# Substitutions in a minibinder against an MpsC domain protein

The target is the Na+-translocating membrane potential-generating system MpsC domain-containing protein from Sphingomonadales.

Target sequence: MAYAERTTVPYEKTIRDIIALVKKAGAVKVGQMEDGDCLTIIFGLGDRQIKFRVSWEKSPASQRQRARALMLVIKAKLESVESGVETFEQAFLANIVLSDGKTVHERVSGDVQLEYRSGQPAVYLIGGPSE

Starting binder sequence: MKLVGKNVFMPFFSEDKDELVDFALEFLEQEGHKAFIKDDKLFVQEGDKTYKIAKKTIDGNNLTLKKVPTEEVQ

Predicted structure:
């Protein structure tokens, strides 16, 4: 909690630390993209591709805080798996990349909203043969 | 999201260094960018135009795409 608001560490170093963290966990590929409005990190771990996308403002202070927060999230998920609190797929479920490049969260979040609004079970279509 | 006119900094790592360029291009495509690499430059197609936007550097198992001045090349 205290680290994110007061860090003076440049975001680039925090990104390198995230890359090192997931490499140490066994990632065979790691990539990062900054595309103006978003920072996206993707890594191949186990037999899955994992993607995190966060909003990315031009403020250096915001960028430092966002990168640090993302590192803490990824670290916590990896520790949860190592300790056996979660399986790998449970911990990263929302961020698993599917055949069309979307994450599970991106694929299903609308259906979750529909189910809460309607009170009826939604059909959760996660994907199919490529179209 | 558009890449033309934006900062570009994209580091990539792969244990198989022969996959670096393909991995980078696949990632760009997944994020909605129509891109290709020719020589050491990254080009993107936005609309019906093509722009040179970044320089590719490879060091061992690492590839970096870093912004250069944007140039329309169509």
């Amino acid at each position: 909690m205290a680290y994110a608001e007061r860090t003076t560490v440049p975001y680039e170093k925090t990104i390198r630390d995230i890359i090192a963290l997931v490499k140490k966990a066994g990632a065979v590929k790691v990539g990062q993209m900054e595309d103006g409005d978003c920072l996206t990190i993707i890594f191949g771990l186990g037999d899955r591709q994992i993607k995190f996308r966060v909003s990315w403002e031009k403020s250096p202070a915001s960028q430092r805080q966002r990168a640090r927060a993302l590192m803490l999230v990824i670290k916590a998920k990896l520790e949860s798996v190592e300790s056996g609190v979660e399986t790998f797929e449970q911990a990263f479920l929302a961020n698993i990349v599917l055949s069309d490049g979307k994450t599970v969260h991106e694929r299903v979040s609308g259906d979750v909203q529909l189910e809460y609004r309607s009170g009826q079970p939604a059909v959760y279509l996660i994907g199919g043969p490529s179209e | 999201m558009k890449l033309v006119g934006k900062n570009v900094f994209m580091p990539f790592f792969s244990e198989d260094k022969d996959e670096l360029v393909d991995f980078a291009l696949e990632f760009l495509e997944q994020e909605g960018h129509k891109a290709f690499i020719k020589d050491d430059k990254l080009f993107v197609q936005e609309g019906d135009k093509t722009y040179k936007i970044a320089k590719k550097t490879i060091d061992g198992n690492n590839l970096t795409l870093k912004k250069v001045p944007t140039e329309e090349v169509q």

All structures and binding effects described here are computed, and confirming them would take experiments.

## The first strand and helix

The first design combines F13L, in the binder's first strand, with E15A, in the following loop, and is predicted to bind much worse. In the starting design, F13 lies against target K23, V28, K29 and V30 and shares a backbone hydrogen bond with V30, while E15 pairs its backbone with V28. The variant cannot be placed reliably on the target, and the two substitutions cannot be judged separately.

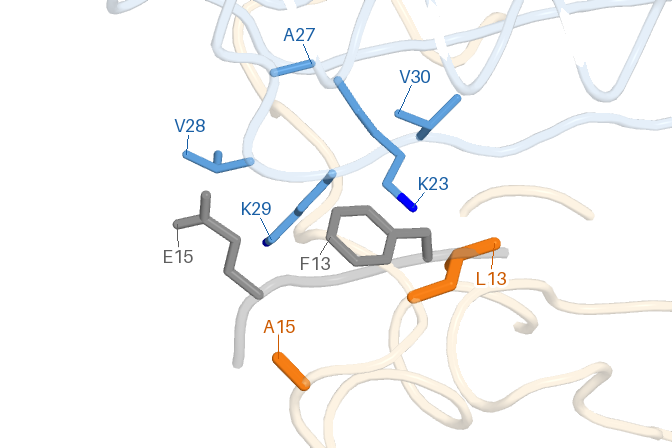
F13L and E15A overlaid on the earlier pose near target K23 and V28 to V30, with old side chains gray, new ones orange and target residues blue. Here and below, any dashes link polar atoms that lie close in one sampled model; the text counts only contacts that most of the models share.

F13E alone also greatly reduces predicted binding, leaving no dependable model of the complex. Target valines and the aliphatic stem of K23 offer a largely nonpolar surface, where a carboxylate would probably be costly to bury.

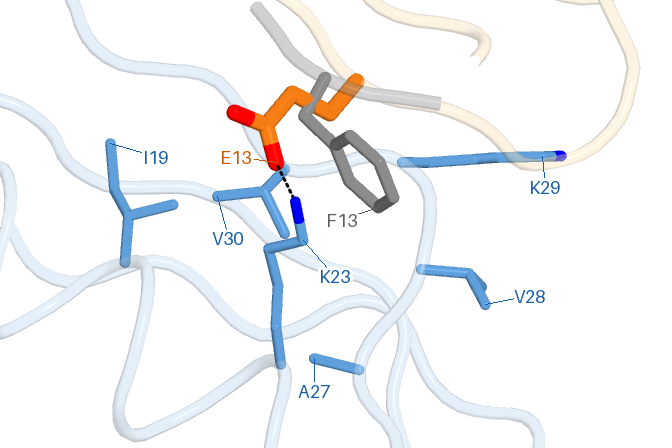
F13E beside target I19, K23, V28 and V30.

With F13Q, predicted binding is again much reduced and the binding mode is uncertain. Glutamine is neutral, so charge alone does not explain the previous result. The broad face of the ring appears to matter.

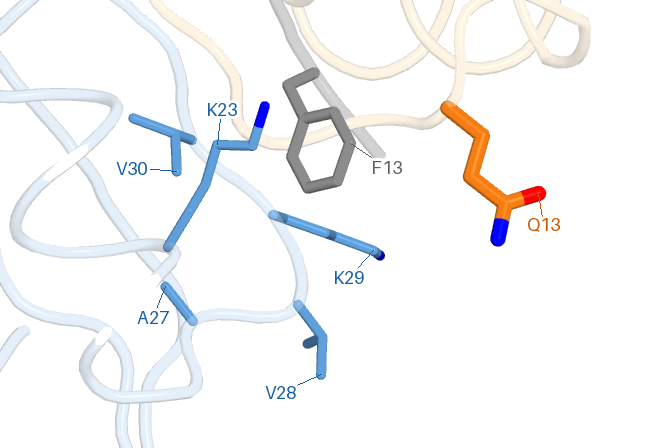
F13Q overlaid on the earlier pose near target K23, V28 and V30.

A design with F23M and Q30R, both in the binder's first helix, is predicted to bind much worse. F23 originally covers target K29, V30, G31 and I42, and Q30 rests against G101. No reliable complex emerges to show which substitution is responsible.

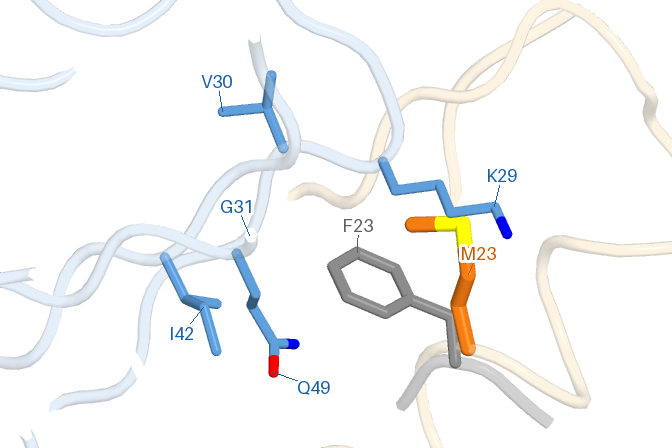
F23M beside target K29, V30, G31 and I42.

F23L on its own sharply reduces predicted binding and also leaves the placement unresolved. Target G31 has no side chain, so a flat ring can lie close to the strand there. Leucine, like methionine, is hydrophobic but probably covers this surface less well.

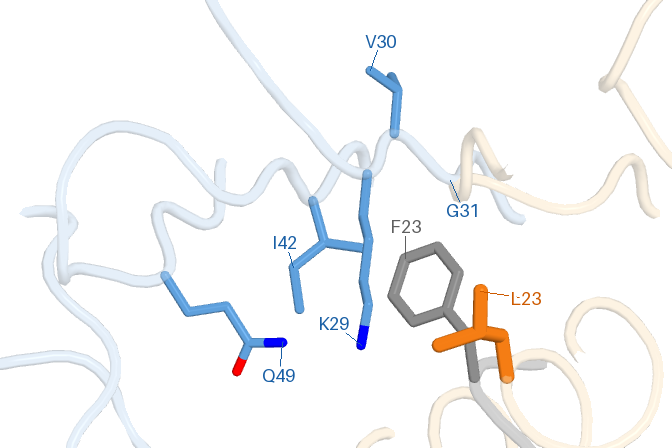
F23L overlaid on the earlier pose near target K29, V30, G31 and I42.

Predicted binding is improved by K6R, in the binder's N-terminal loop, together with F13Y. Where K6 only grazed target G36, R6 contacts it and hydrogen-bonds to its backbone. Y13 keeps the ring and the contacts of F13, and binder M1 gains a contact with target C38. Either substitution could account for the gain, and both are carried forward in the working design.

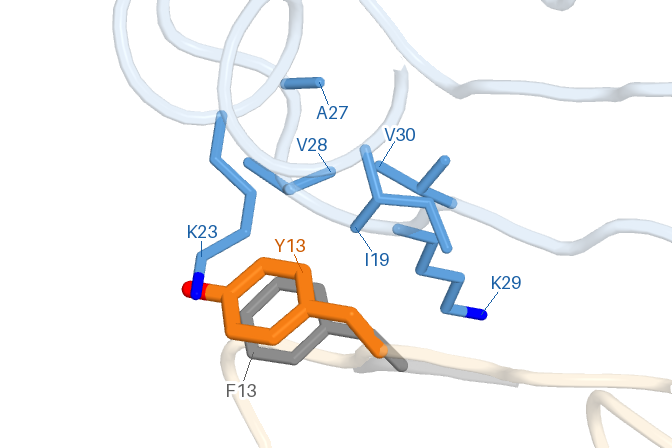
F13Y beside target I19, K23, V28 and V30.

Pairing F9L with Y13E in the first strand gives a design predicted to bind much worse than the working design, with no trustworthy placement. F9 had rested against target E12, I15 and R16, with a backbone hydrogen bond to Q32. Glutamate at position 13 was already damaging alone, so little can be concluded about F9L.

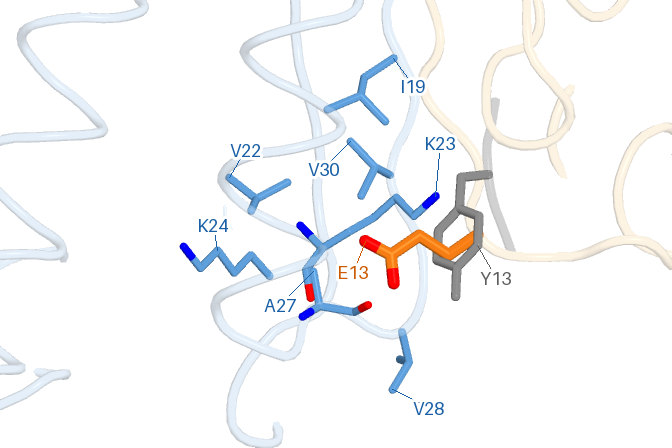
Y13E overlaid on the earlier pose near target I19, K23, V28 and V30.

The helix substitutions F27Q and E31V together greatly reduce predicted binding. F27 spans target G31, Q32, M33, T40 and I42, whereas Q27 reaches only M33 and I42. V31 touches target M33 and D35 but cannot form the salt bridges that E31 makes with K51 and R53. Lost nonpolar coverage and lost charge pairing may both contribute.

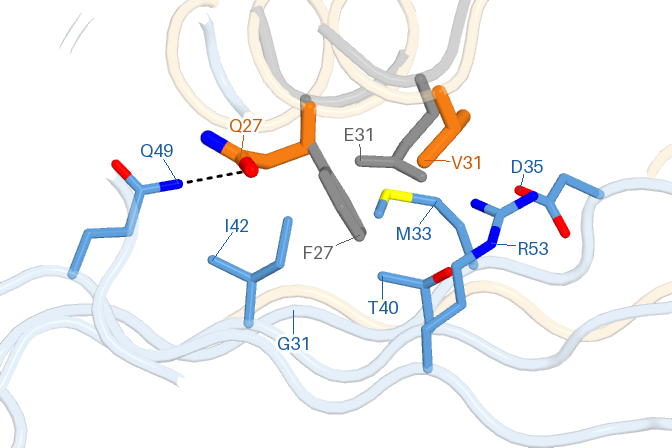
F27Q and E31V among target M33, D35, T40, I42 and R53.

## The N-terminal loop, the strand and their neighbors

V8I, in the binder's first strand, is predicted to bind worse. Neither valine nor isoleucine makes a persistent target contact here. Binder M1 loses its contact with target C38, but the contacts offer no clear explanation.

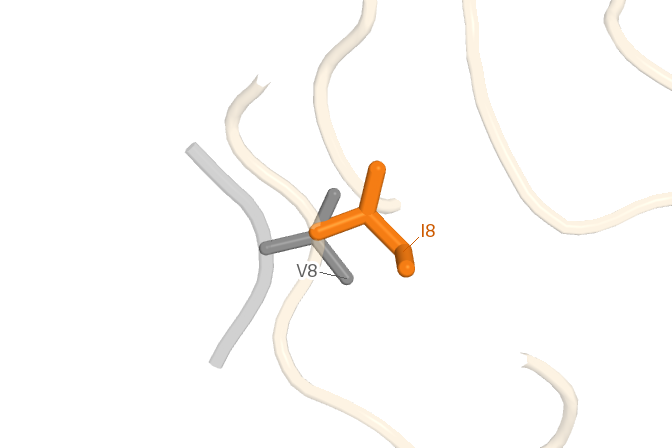
V8I, with no target residue close enough to be drawn.

Predicted binding is much reduced when N7F in the loop is combined with L28Y in the helix. Binder N7 had hydrogen-bonded to target Y11 and E34, which a phenylalanine side chain cannot do. Tyrosine also adds bulk where L28 met target M33. The complex is too uncertain to distinguish these effects.

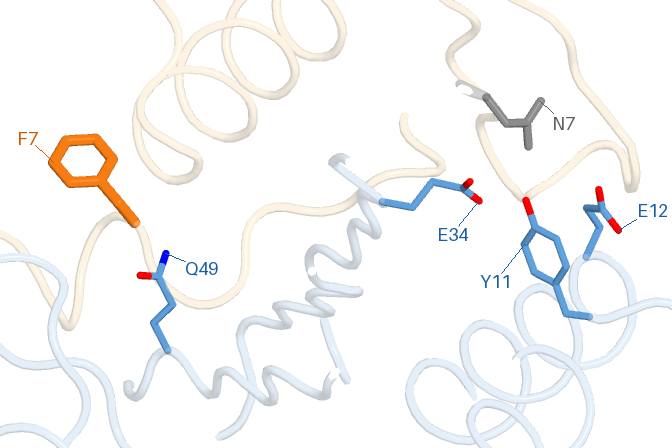
N7F overlaid on the earlier pose near target Y11, E12 and E34.

Y13Q is predicted to bind much worse and yields no reliable binding mode. Glutamine can hydrogen-bond, as tyrosine can, but lacks the ring that covers target K23, V28 and V30. This again suggests that the aromatic surface is the important feature.

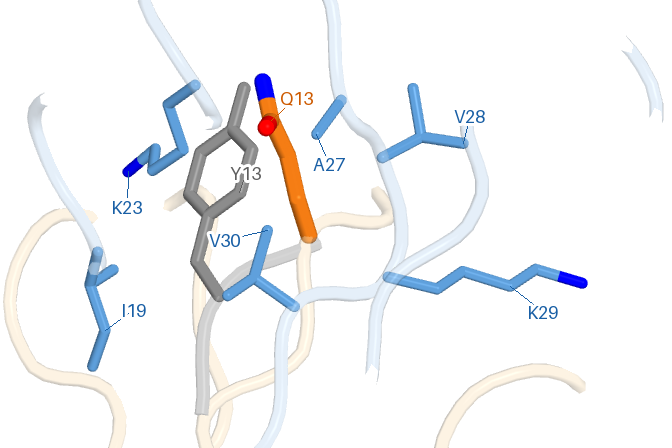
Y13Q beside target I19, K23, V28 and V30.

Shortening a loop side chain with L3V greatly reduces predicted binding. L3 rests against target D35, while V3 has no lasting contact. Binder M1 also leaves D35 and C38, and R6 loses its hydrogen bond to G36. Binder V8 now meets target E34, but binder E46 comes near the like-charged D35. A wider rearrangement around this acidic stretch may explain the size of the loss.

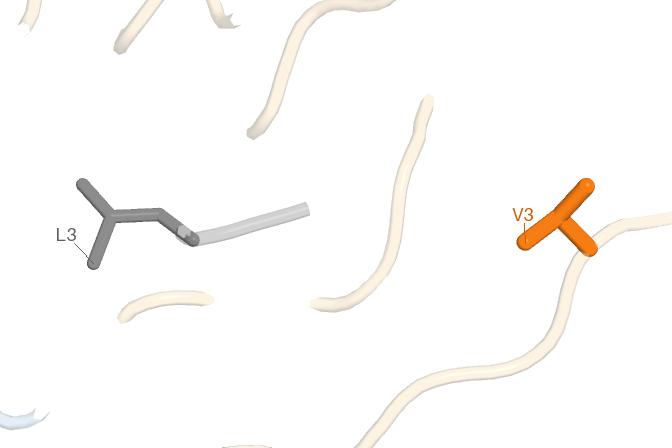
L3V, with the old binder overlaid on the new pose and no target residue close enough to be drawn.

P11K, in the first strand, is predicted to bind better. K11 keeps the contact and backbone hydrogen bond with target Q32, though not proline's contact with I19. Binder F9 now pairs its backbone with target E34, and R6 forms a salt bridge with D35, while M1 and L3 move off D35. Proline lacks a backbone NH and restricts strand geometry, so its removal plausibly lets the two strands pair further. K11 joins R6 and Y13 in the working design.

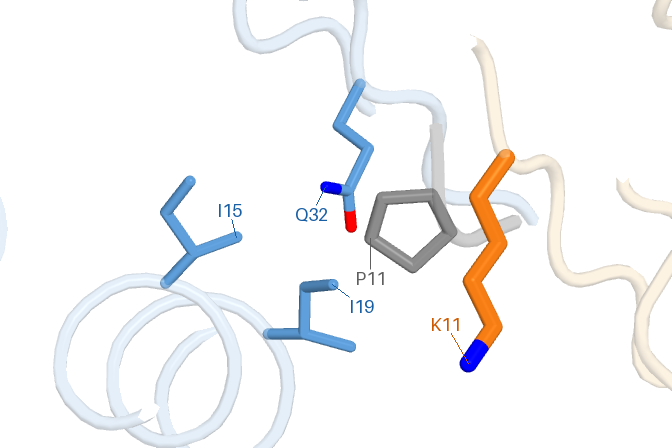
P11K beside target I15, I19 and Q32.

At the adjacent strand position, M10I reduces predicted binding. Both side chains contact target M33, so the contacts do not explain the difference. Flexible methionine may fit there more easily than branched isoleucine.

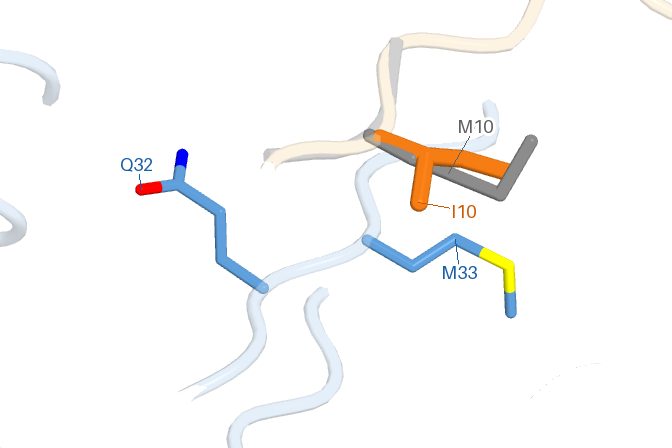
M10I beside target Q32 and M33.

## Along the helix and loops

Predicted binding is essentially unchanged by M1Q at the N-terminus together with E19I in the helix, and the pair is not retained. M1 had contacted target M33, whereas Q1 only brushes D37. I19 gives up the salt bridge to target K29, and binder Y13 loses contact with V28. New contacts from binder L3 to M33 and from V8 to D35 may compensate, or the salt bridge may contribute little.

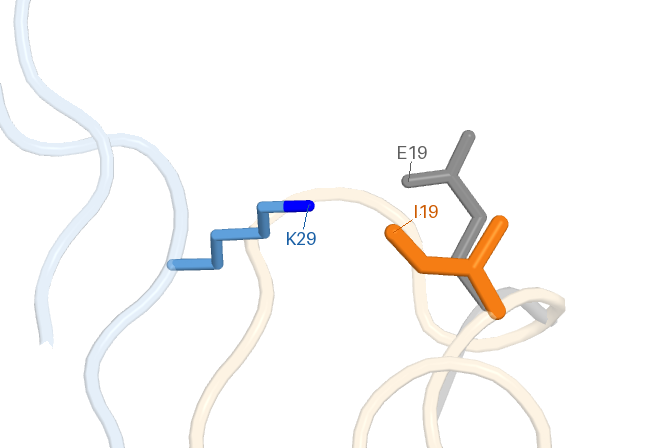
E19I beside target K29.

A design with K11Q and F27M is predicted to bind about as well as the working design, which stays as it is. Q11 preserves the backbone hydrogen bond to target Q32, suggesting that lysine's charge is not essential. M27 keeps target M33 and I42 and trades T40 for Q49, so a nonpolar chain may be able to stand in for the ring. Binder R6 loses its salt bridge to target D35, which M1 and the backbone of K2 now contact.

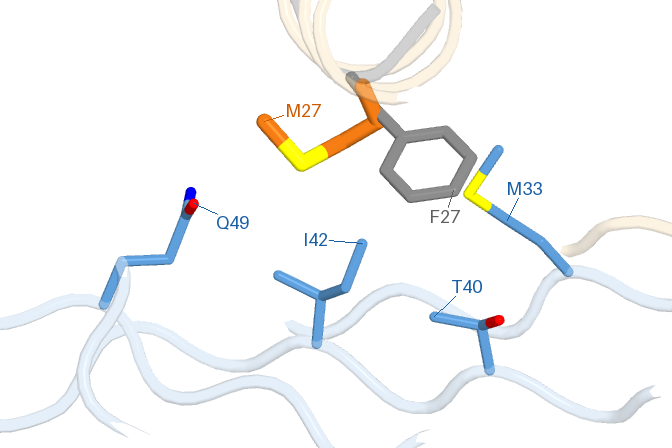
F27M among target M33, T40, I42 and Q49.

H33Y, in the loop after the helix, and I37V, in the second strand, leave predicted binding about the same and are not adopted. Neither binder position holds a stable target contact before or after, consistent with the lack of effect.

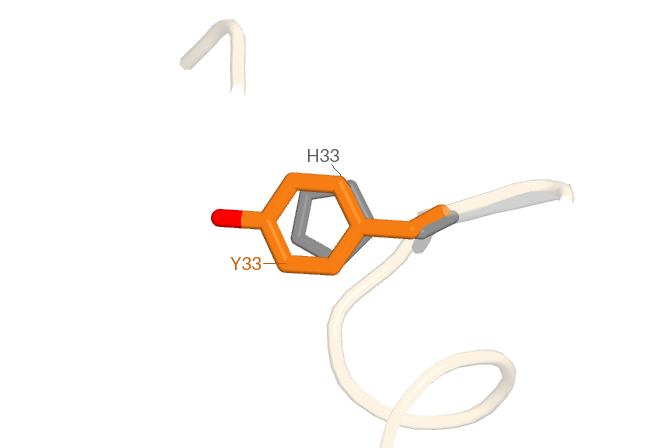
H33Y, with no target residue close enough to be drawn.

The helix substitution Q30M makes no appreciable difference to predicted binding, so Q30 stays. Its hydrogen bond to target Q49 is replaced by nonpolar contacts with I42, V97 and G101, apparently an even exchange.

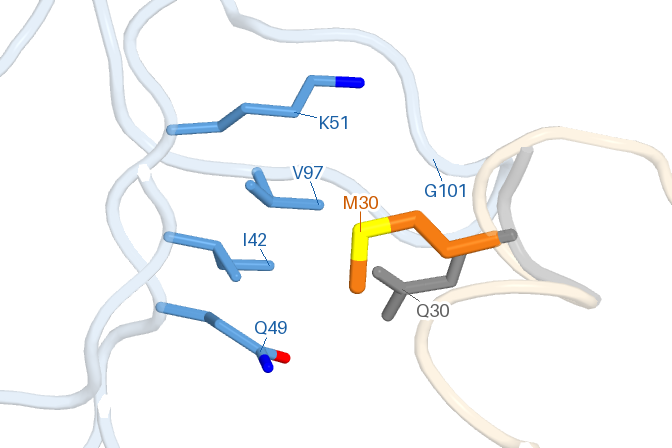
Q30M among target I42, Q49, V97 and G101.

Reverting the loop arginine with R6K leaves predicted binding largely unchanged, and R6 is kept. Arginine forms salt bridges with target D35 and D37, while lysine makes only glancing contact with D35. These bridges therefore seem to add little. That hints that F13Y drove the earlier joint gain, although P11K has since altered this region.

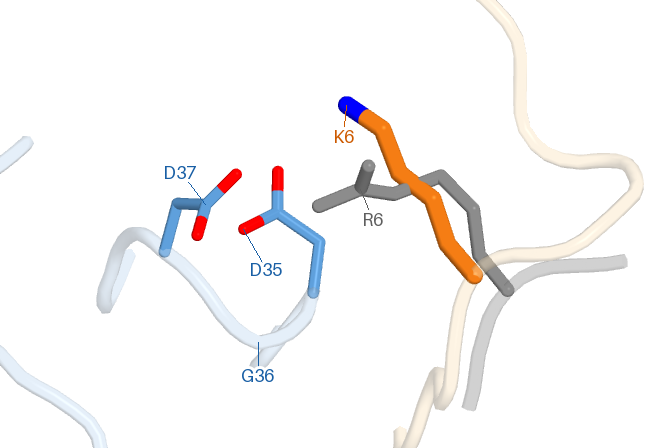
R6K beside target D35, G36 and D37.

## The complete interface

The best design carries K6R, P11K and F13Y. It is predicted to bind much better than the starting design, and its interface is modelled with confidence.

Final binder sequence: MKLVGRNVFMKFYSEDKDELVDFALEFLEQEGHKAFIKDDKLFVQEGDKTYKIAKKTIDGNNLTLKKVPTEEVQ

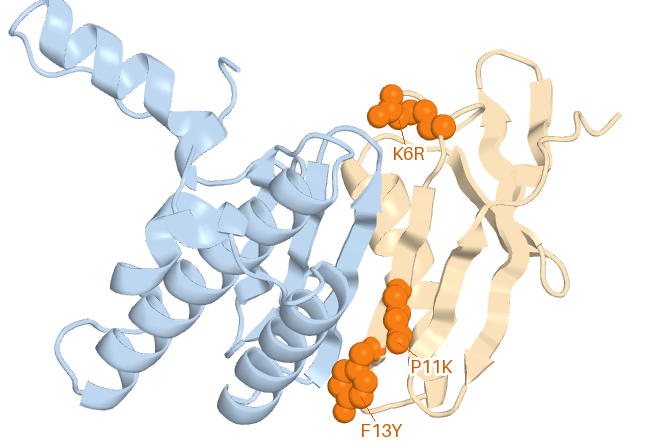
The final complex, with the target pale blue, the binder pale orange and side chains that differ from the start shown as orange spheres.

The predictions favor a binder that pairs its backbone with target V28, V30, Q32 and E34, through binder positions 15, 13, 11 and 9, with no proline at position 11. They favor an aromatic ring at position 13, against target K23, V28 and V30, and phenylalanine at position 23, over K29 to G31. Methionine is preferred to isoleucine at position 10, beside target M33.

On the helix, the predictions support a large nonpolar side chain at position 27, against target M33 and I42, and glutamate at position 31, facing K51 and R53, although neither position was varied alone. Binder positions 1, 6, 19, 30, 33 and 37 appear tolerant of the substitutions tried. The changes to avoid are glutamate or glutamine at position 13, leucine at position 23, and the combined loss of F27 and E31. Even the conservative L3V and V8I reduce predicted binding, at least while P11 is present.